Client: My target is a YbjN domain-containing protein from Oscillatoriophycideae: MAEAFDRLTIGMTEKILGYVSSSYKEIGNRTYVFVIDDVKVLLVNNGSSLQFRANFNGDHSLSKANEWNETKRFTRCYVESDGSIVLEADYSFDGGFTIENLVNFLEIFKVSLQTFCSEVL

The starting design is a 75-residue minibinder: NKYEYTKEELEEIKSYKLLFIKVFEKAKYDNGGSEDIIDYYFEFMSDLANALKRGIESDSIIFFIKFKISQLRRM

This is the structural model for those sequences.
């Protein structure tokens, strides 16, 4: 049975990122930038949860964002006031987590991001 | 080798930093000087200074600043 945790350490974060990215850097307190298929992604650890977030500049379609949210699971997207579009997902640490849980969460985001780049962008 | 920013890169980073400050001043005014808003500002400035000292790519820094602006607007 895999060990369960309630706190995500720097060492765990780097282990998880090593599964999907050839490069990553800590850019702020508990915040990392890394790359999936030439797309920059943030990993944000706010203490009680983990967020993945990608942002794409431009003037993006509200209707395509809504269609994504209606038809896709596991992530959400939205268009910001400057026209850029965000894809993000969150994982709560409440009840504990395993490293395998977080690796799976990252893999789901990776697949979602690949689909997002194909269908929305 | 240590990453060196071009003048254009530094000016672009500066413009986003100034945008963050503008959003912060409005949030501080709207929030009556909340300690959470003030702490957020100082953490951001520290993180930005450290990222620059470490030579993190300018487009990654700008991506980070845009994220911090977005979060600040929701506070």
């Amino acid at each position: 049975m895999a060990e369960a945790f309630d706190r995500l350490t720097i060492g765990m974060t780097e282990k998880i990122l090593g599964y999907v990215s050839s490069s990553y850097k800590e850019i702020g307190n508990r915040t990392y930038v890394f790359v999936i298929d030439d797309v920059k992604v943030l990993l944000v650890n706010n203490g009680s949860s983990l967020q993945f977030r990608a942002n794409f500049n431009g003037d993006h379609s509200l209707s395509k964002a809504n269609e994504w949210n209606e038809t896709k699971r596991f992530t959400r997207c939205y268009v910001e006031s400057d026209g850029s579009i965000v894809l993000e997902a969150d994982y709560s640490f409440d009840g504990g987590f395993t490293i395998e849980n977080l690796v799976n969460f990252l893999e789901i985001f990776k697949v979602s991001l690949q689909t997002f780049c194909s269908e929305v962008l | 080798n240590k990453y060196e920013y071009t003048k254009e890169e530094l000016e672009e980073i500066k413009s986003y930093k100034l945008l963050f400050i503008k959003v912060f001043e409005k949030a501080k005014y709207d929030n009556g000087g909340s300690e959470d808003i003030i702490d957020y500002y100082f953490e951001f400035m520290s993180d930005l200074a450290n990222a620059l000292k470490r030579g993190i790519e300018s487009d990654s820094i700008i991506f980070f600043i845009k994220f911090k602006i977005s979060q600040l607007r929701r506070m």

How does it sit?

Consultant: Its second and third helices lie against the target's strands. Binder Phe63, Phe64 and Phe67 cover a hydrophobic patch that includes target Ile27, Val33, Leu42 and Val44. Around them, binder Glu43 and Asp47 hydrogen-bond to target Asn29, while binder Glu57 and Asp59 form salt bridges with target Lys40. All structures and binding effects here come from computation, not measurement.

Client: The first step is Ile56→Val, in a binder loop where isoleucine touches target Lys25 and Ile27.

Consultant: That is a poorer predicted binder. Valine keeps target Ile27 but loses Lys25, probably because it is a carbon shorter.

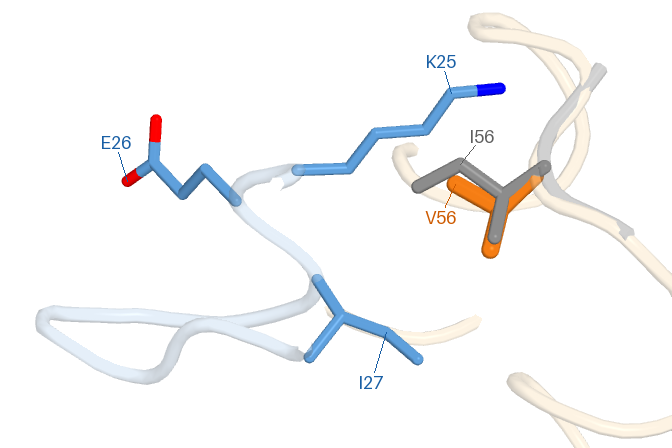
Ile56→Val beside target Lys25, Glu26 and Ile27, with the old side chain gray, the new one orange and target residues blue. Only one of the repeated predictions is pictured each time, with dashes for its possible hydrogen bonds; some don't hold up in repeat predictions, and the text doesn't count them.

Client: What about Phe63→Trp? That ring rests on target Val33, Lys40, Val41, Leu42, Ala54 and Asn55.

Consultant: It is expected to be a weaker binder. Tryptophan keeps all those partners except Val33, and binder Asp47 gains packing against target Asn29. The larger ring may fit this site less well.

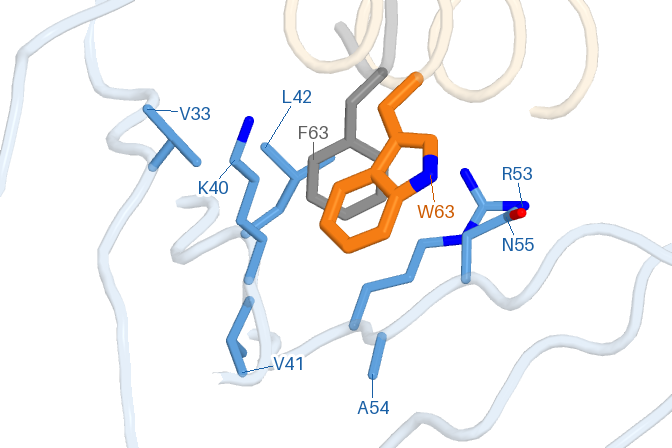
Phe63→Trp among target Val33, Lys40, Leu42 and Asn55.

Client: And Asp59→Gln with Phe67→Asn? The aspartate pairs with target Lys40, and the ring covers target Leu42, Val44 and Arg53.

Consultant: Together they give a far poorer predicted binder. Gln59 only grazes target Lys40. Asn67 keeps target Leu42 and hydrogen-bonds to Arg53 and Asn55, but loses Val44. Those bonds apparently cannot replace a salt bridge, aromatic packing and contacts lost elsewhere.

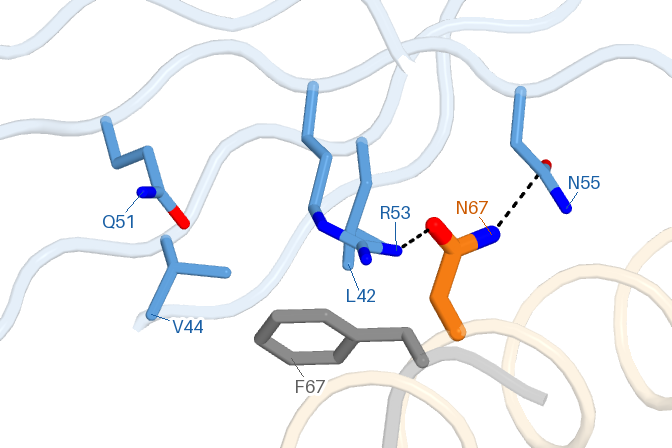
Phe67→Asn near target Leu42, Val44, Arg53 and Asn55.

Client: What does Phe67→Asn do alone, over that same patch?

Consultant: Expect a weaker binder, though the drop is smaller, suggesting Asp59→Gln added harm. Asn67 touches target Leu42 and hydrogen-bonds to Arg53, but Val44 is again lost, and polar contacts shift elsewhere. This patch seems to prefer hydrophobic cover.

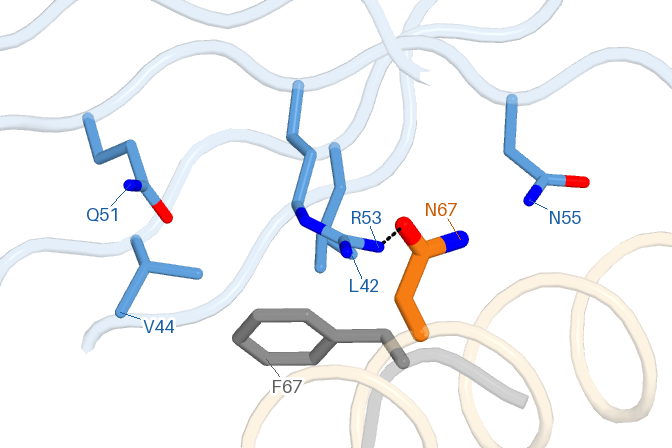
Phe67→Asn with target Leu42, Val44, Gln51 and Arg53.

Client: Binder Phe64 lies against target Ile27, Gly28 and Thr31. How does Phe64→Ile fare?

Consultant: It is a much poorer predicted binder. Isoleucine touches target Ile27 and Leu42, leaving Gly28 and Thr31. A flat ring can lie on the backbone that glycine exposes, which a branched side chain probably does less well.

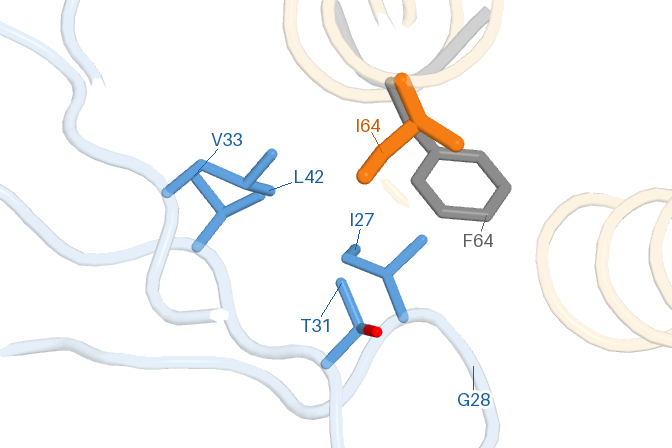
Phe64→Ile near target Ile27, Gly28, Thr31 and Leu42.

Client: Suppose that ring changes by Phe64→Arg, alongside Ser60→Met, where serine hydrogen-bonds to target Lys40?

Consultant: The pair is expected to be a far weaker binder, and it has no reliable placement on the target. Putting a charge on a hydrophobic patch could be costly, but so could methionine's bulk.

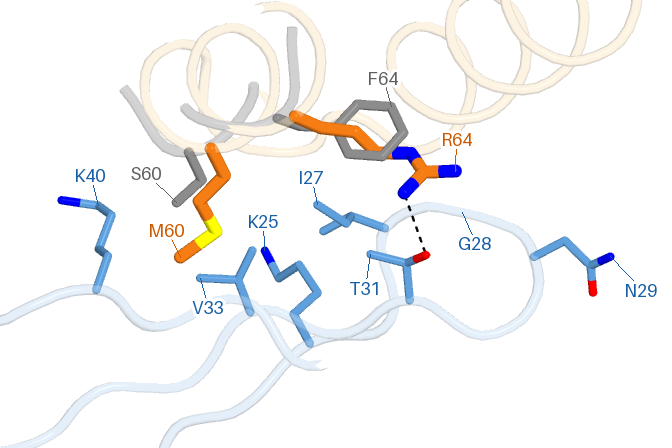
Phe64→Arg and Ser60→Met with target Ile27, Gly28, Val33 and Lys40.

Client: Back at the loop isoleucine touching target Lys25 and Ile27, what about Ile56→Phe?

Consultant: This is a better predicted binder and becomes the current lead, so Phe56 carries forward. Its partners are unchanged, but the ring plausibly covers more of Ile27 and the lysine's hydrocarbon stem. That would also fit the smaller valine's result.

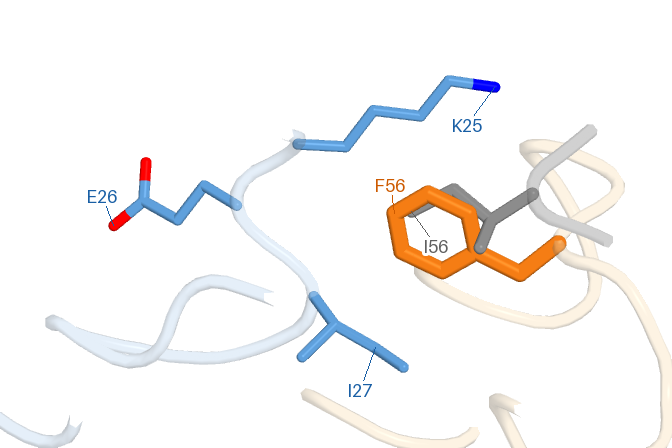
Ile56→Phe beside target Lys25, Glu26 and Ile27.

Client: Next come Asp47→Glu and Ser60→Thr. The aspartate touches target Gly28 and bonds to Asn29's backbone, while the serine bonds to target Lys40.

Consultant: The result is expected to be a stronger binder, and both mutations join Phe56 in the current lead. Each keeps its hydrogen bond and adds packing, Glu47 against target Asn29 and Thr60 against target Val33. An extra carbon at each site may improve the fit, though neither mutation can be credited separately.

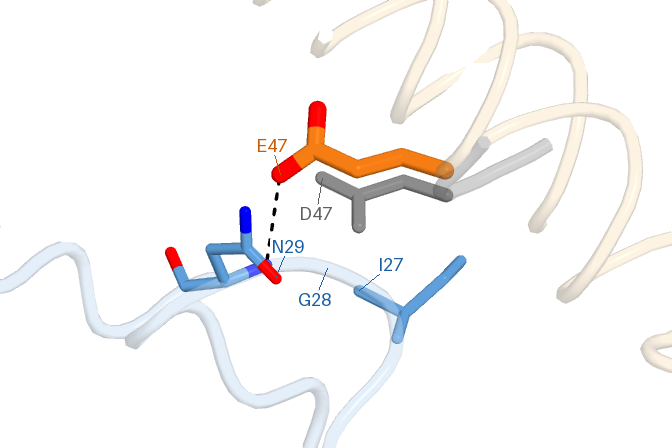
Asp47→Glu beside target Ile27, Gly28 and Asn29.

Client: How about Glu43→Asp with Ala51→Gln? The glutamate touches and hydrogen-bonds to target Asn29, and the alanine just brushes target Ile27.

Consultant: That makes a far poorer predicted binder than the current lead. Gln51 bonds to the backbone of target Ile27, but Asp43 has no lasting contact, and binder Glu47, Phe56 and Phe64 each lose some packing. Aspartate may be too short, or glutamine may displace its neighbors.

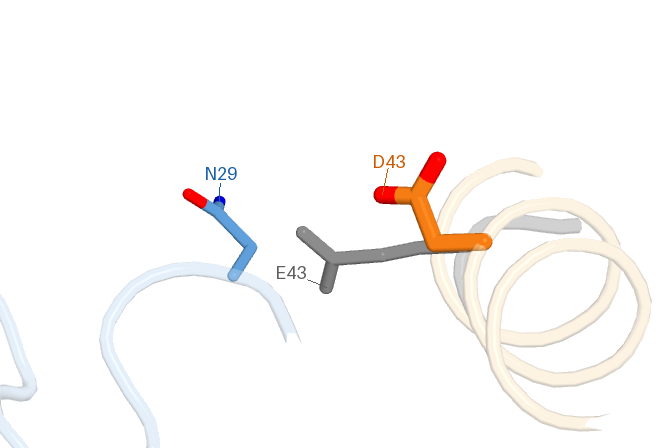
Glu43→Asp near target Asn29.

Client: And Glu47→Gly with Arg54→Gly? The glutamate sits on target Gly28 and Asn29, and the arginine bonds to the backbone of target Glu26.

Consultant: A much weaker binder is expected. Gly54 makes a backbone hydrogen bond to target Lys25, but Gly47 scarcely reaches the target, and binder Glu43 loses target Asn29. Two flexible glycines could also destabilize the helix.

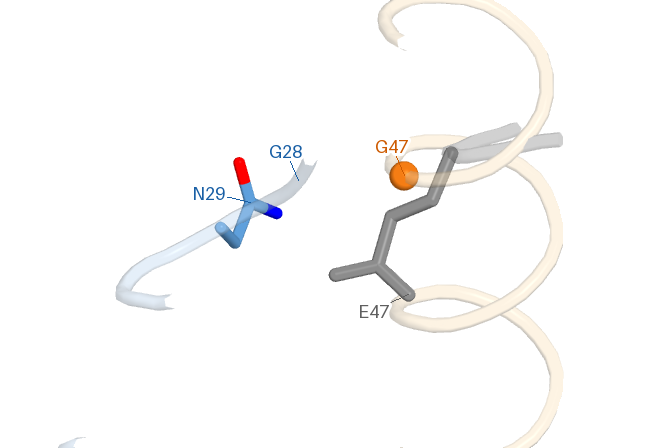
Glu47→Gly beside target Gly28 and Asn29.

Client: What of Phe56→Gly with Lys66→Met? In the current lead, the ring touches target Lys25, Ile27 and Val33. The lysine hydrogen-bonds to target Asn55 and Ser84 and forms salt bridges with Glu80 and Asp82.

Consultant: This is a far poorer predicted binder, whose position on the target is uncertain. Removing both a hydrophobic anchor and a paired charge is the likely cause.

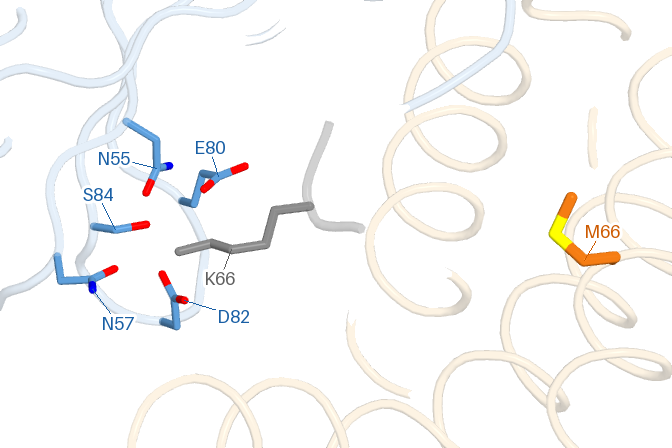
Lys66→Met, laid onto the earlier design's pose, near target Asn55, Glu80, Asp82 and Ser84.

Client: Binder Glu47 lies on target Gly28 and Asn29, bonding to the latter's backbone. What does Glu47→Gln do?

Consultant: It is expected to be a weaker binder. Glutamine keeps only target Gly28, and binder Glu43 also lets go of target Asn29. Since size hardly changes, the carboxylate probably matters, being a better acceptor for a backbone NH than a neutral amide is.

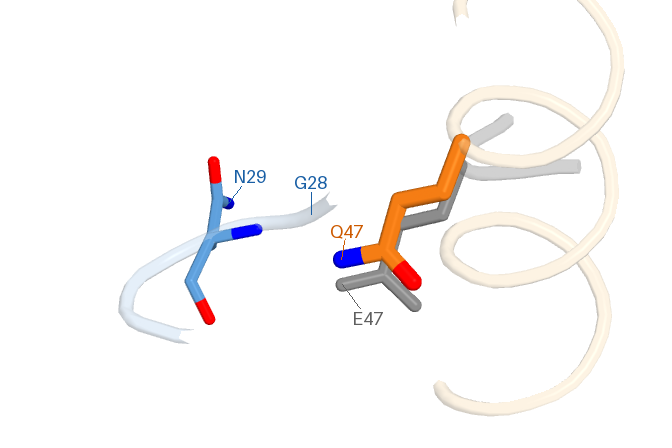
Glu47→Gln beside target Gly28 and Asn29.

Client: Take Glu47→Tyr with Phe56→Trp. The glutamate meets target Gly28 and Asn29, the phenylalanine target Lys25, Ile27 and Val33.

Consultant: They make a much poorer predicted binder, with no dependable bound arrangement. Tyrosine removes the carboxylate, and either large ring might crowd the interface.

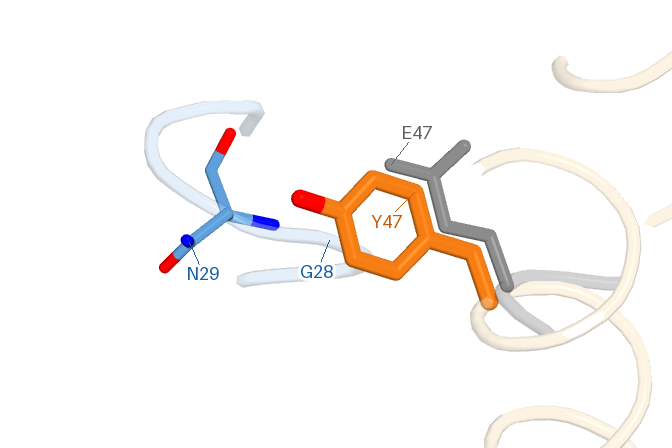
Glu47→Tyr near target Gly28 and Asn29.

Client: What about Asp59→Val with Phe67→Ile? The aspartate pairs with target Lys40, and the ring covers target Leu42, Val44 and Arg53.

Consultant: Expect a far weaker binder. Its contacts can't be assigned reliably, but valine cannot form the salt bridge, and isoleucine may cover less than the ring. Both are also beta-branched, which helices tend to disfavor.

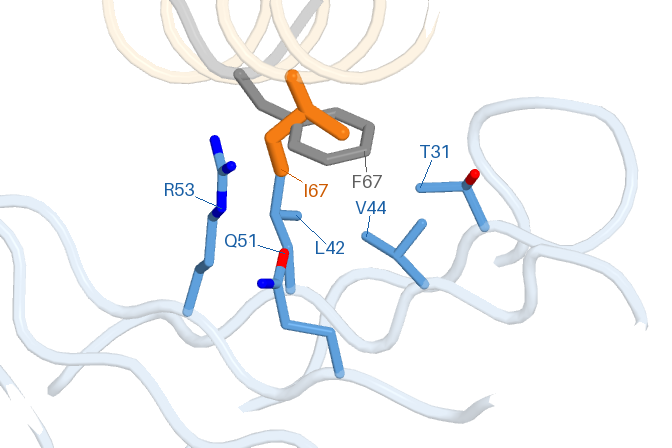
Phe67→Ile among target Leu42, Val44 and Arg53.

Client: And Glu47→Lys with Gln71→Arg? The glutamate bonds to the backbone of target Asn29, the glutamine to target Asn46.

Consultant: This step yields a much poorer predicted binder that finds no convincing position. Lysine cannot accept the backbone hydrogen bond, and arginine adds positive charge to a helix already facing target Arg53. Either could contribute.

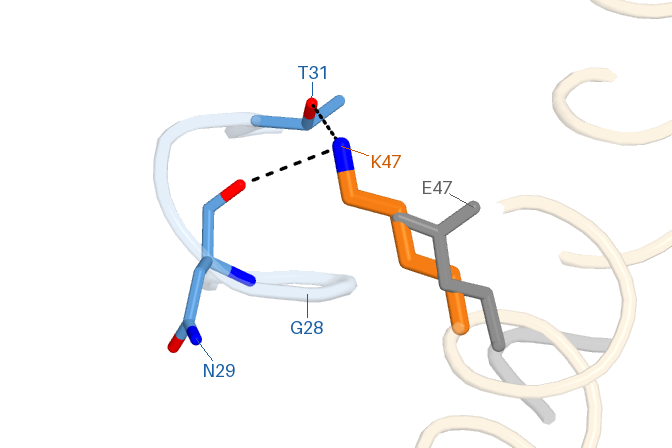
Glu47→Lys near target Gly28, Asn29 and Thr31.

Client: How does Lys66→Leu fare, given the lysine's bonds to target Asn55, Glu80, Asp82 and Ser84?

Consultant: It is expected to be a weaker binder. Leucine only skims those residues, making neither salt bridges nor hydrogen bonds. This acidic patch appears to want a long, positively charged partner.

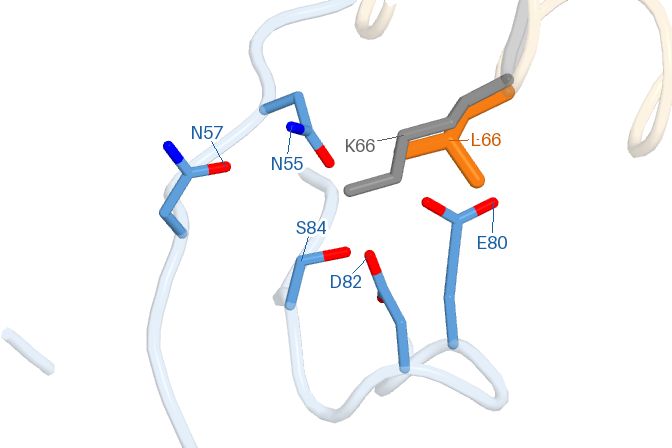
Lys66→Leu near target Asn55, Glu80, Asp82 and Ser84.

Client: What about Ala51→Tyr with Thr60→Met? The alanine grazes target Ile27, while the threonine touches target Val33 and bonds to Lys40.

Consultant: That is a far poorer predicted binder, and how it sits is unresolved. Both replacements are bulkier and may not fit. Met60 appears in two large drops, but never alone, so its role remains uncertain.

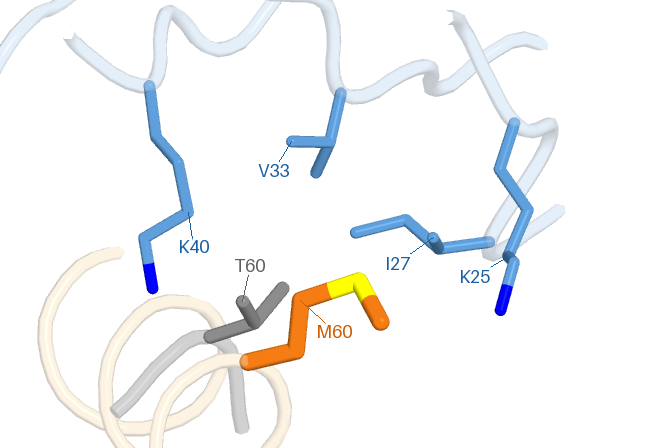
Thr60→Met among target Lys25, Ile27, Val33 and Lys40.

Client: Which design comes out best overall?

Consultant: The one carrying Ile56→Phe, Asp47→Glu and Ser60→Thr. It is a far better predicted binder than the start, with a confidently modelled interface: NKYEYTKEELEEIKSYKLLFIKVFEKAKYDNGGSEDIIDYYFEFMSELANALKRGFESDTIIFFIKFKISQLRRM

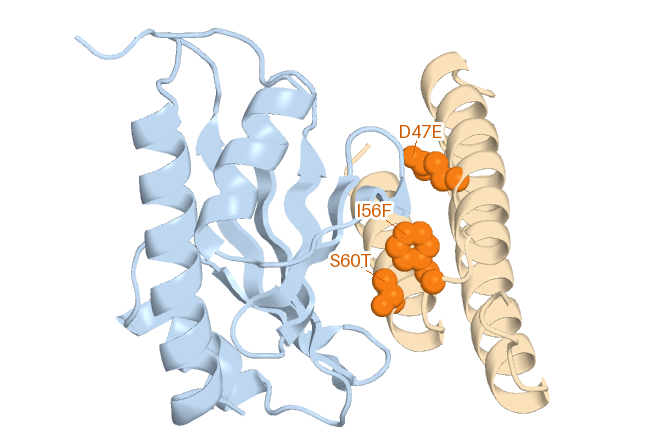
The final complex, with the target pale blue, the binder pale orange, and binder Glu47, Phe56 and Thr60 as orange spheres.

Client: So what does this target want from a binder?

Consultant: The predictions favor phenylalanines at binder positions 56, 63, 64 and 67, spread over the target's strands. Around them, they favor Glu47 at the backbone of target Asn29, and Lys66 against target Glu80 and Asp82. They also lean toward a small hydroxyl side chain at binder position 60 and an acid at 59, both facing target Lys40, and toward keeping binder Glu43 and Arg54, though that evidence comes only from paired mutations.

They disfavor shrinking those rings, enlarging Phe63 to tryptophan, and removing the charge at 47 or 66. More tentatively, they argue against bulky side chains at 51 and 60 and glycines in the second helix.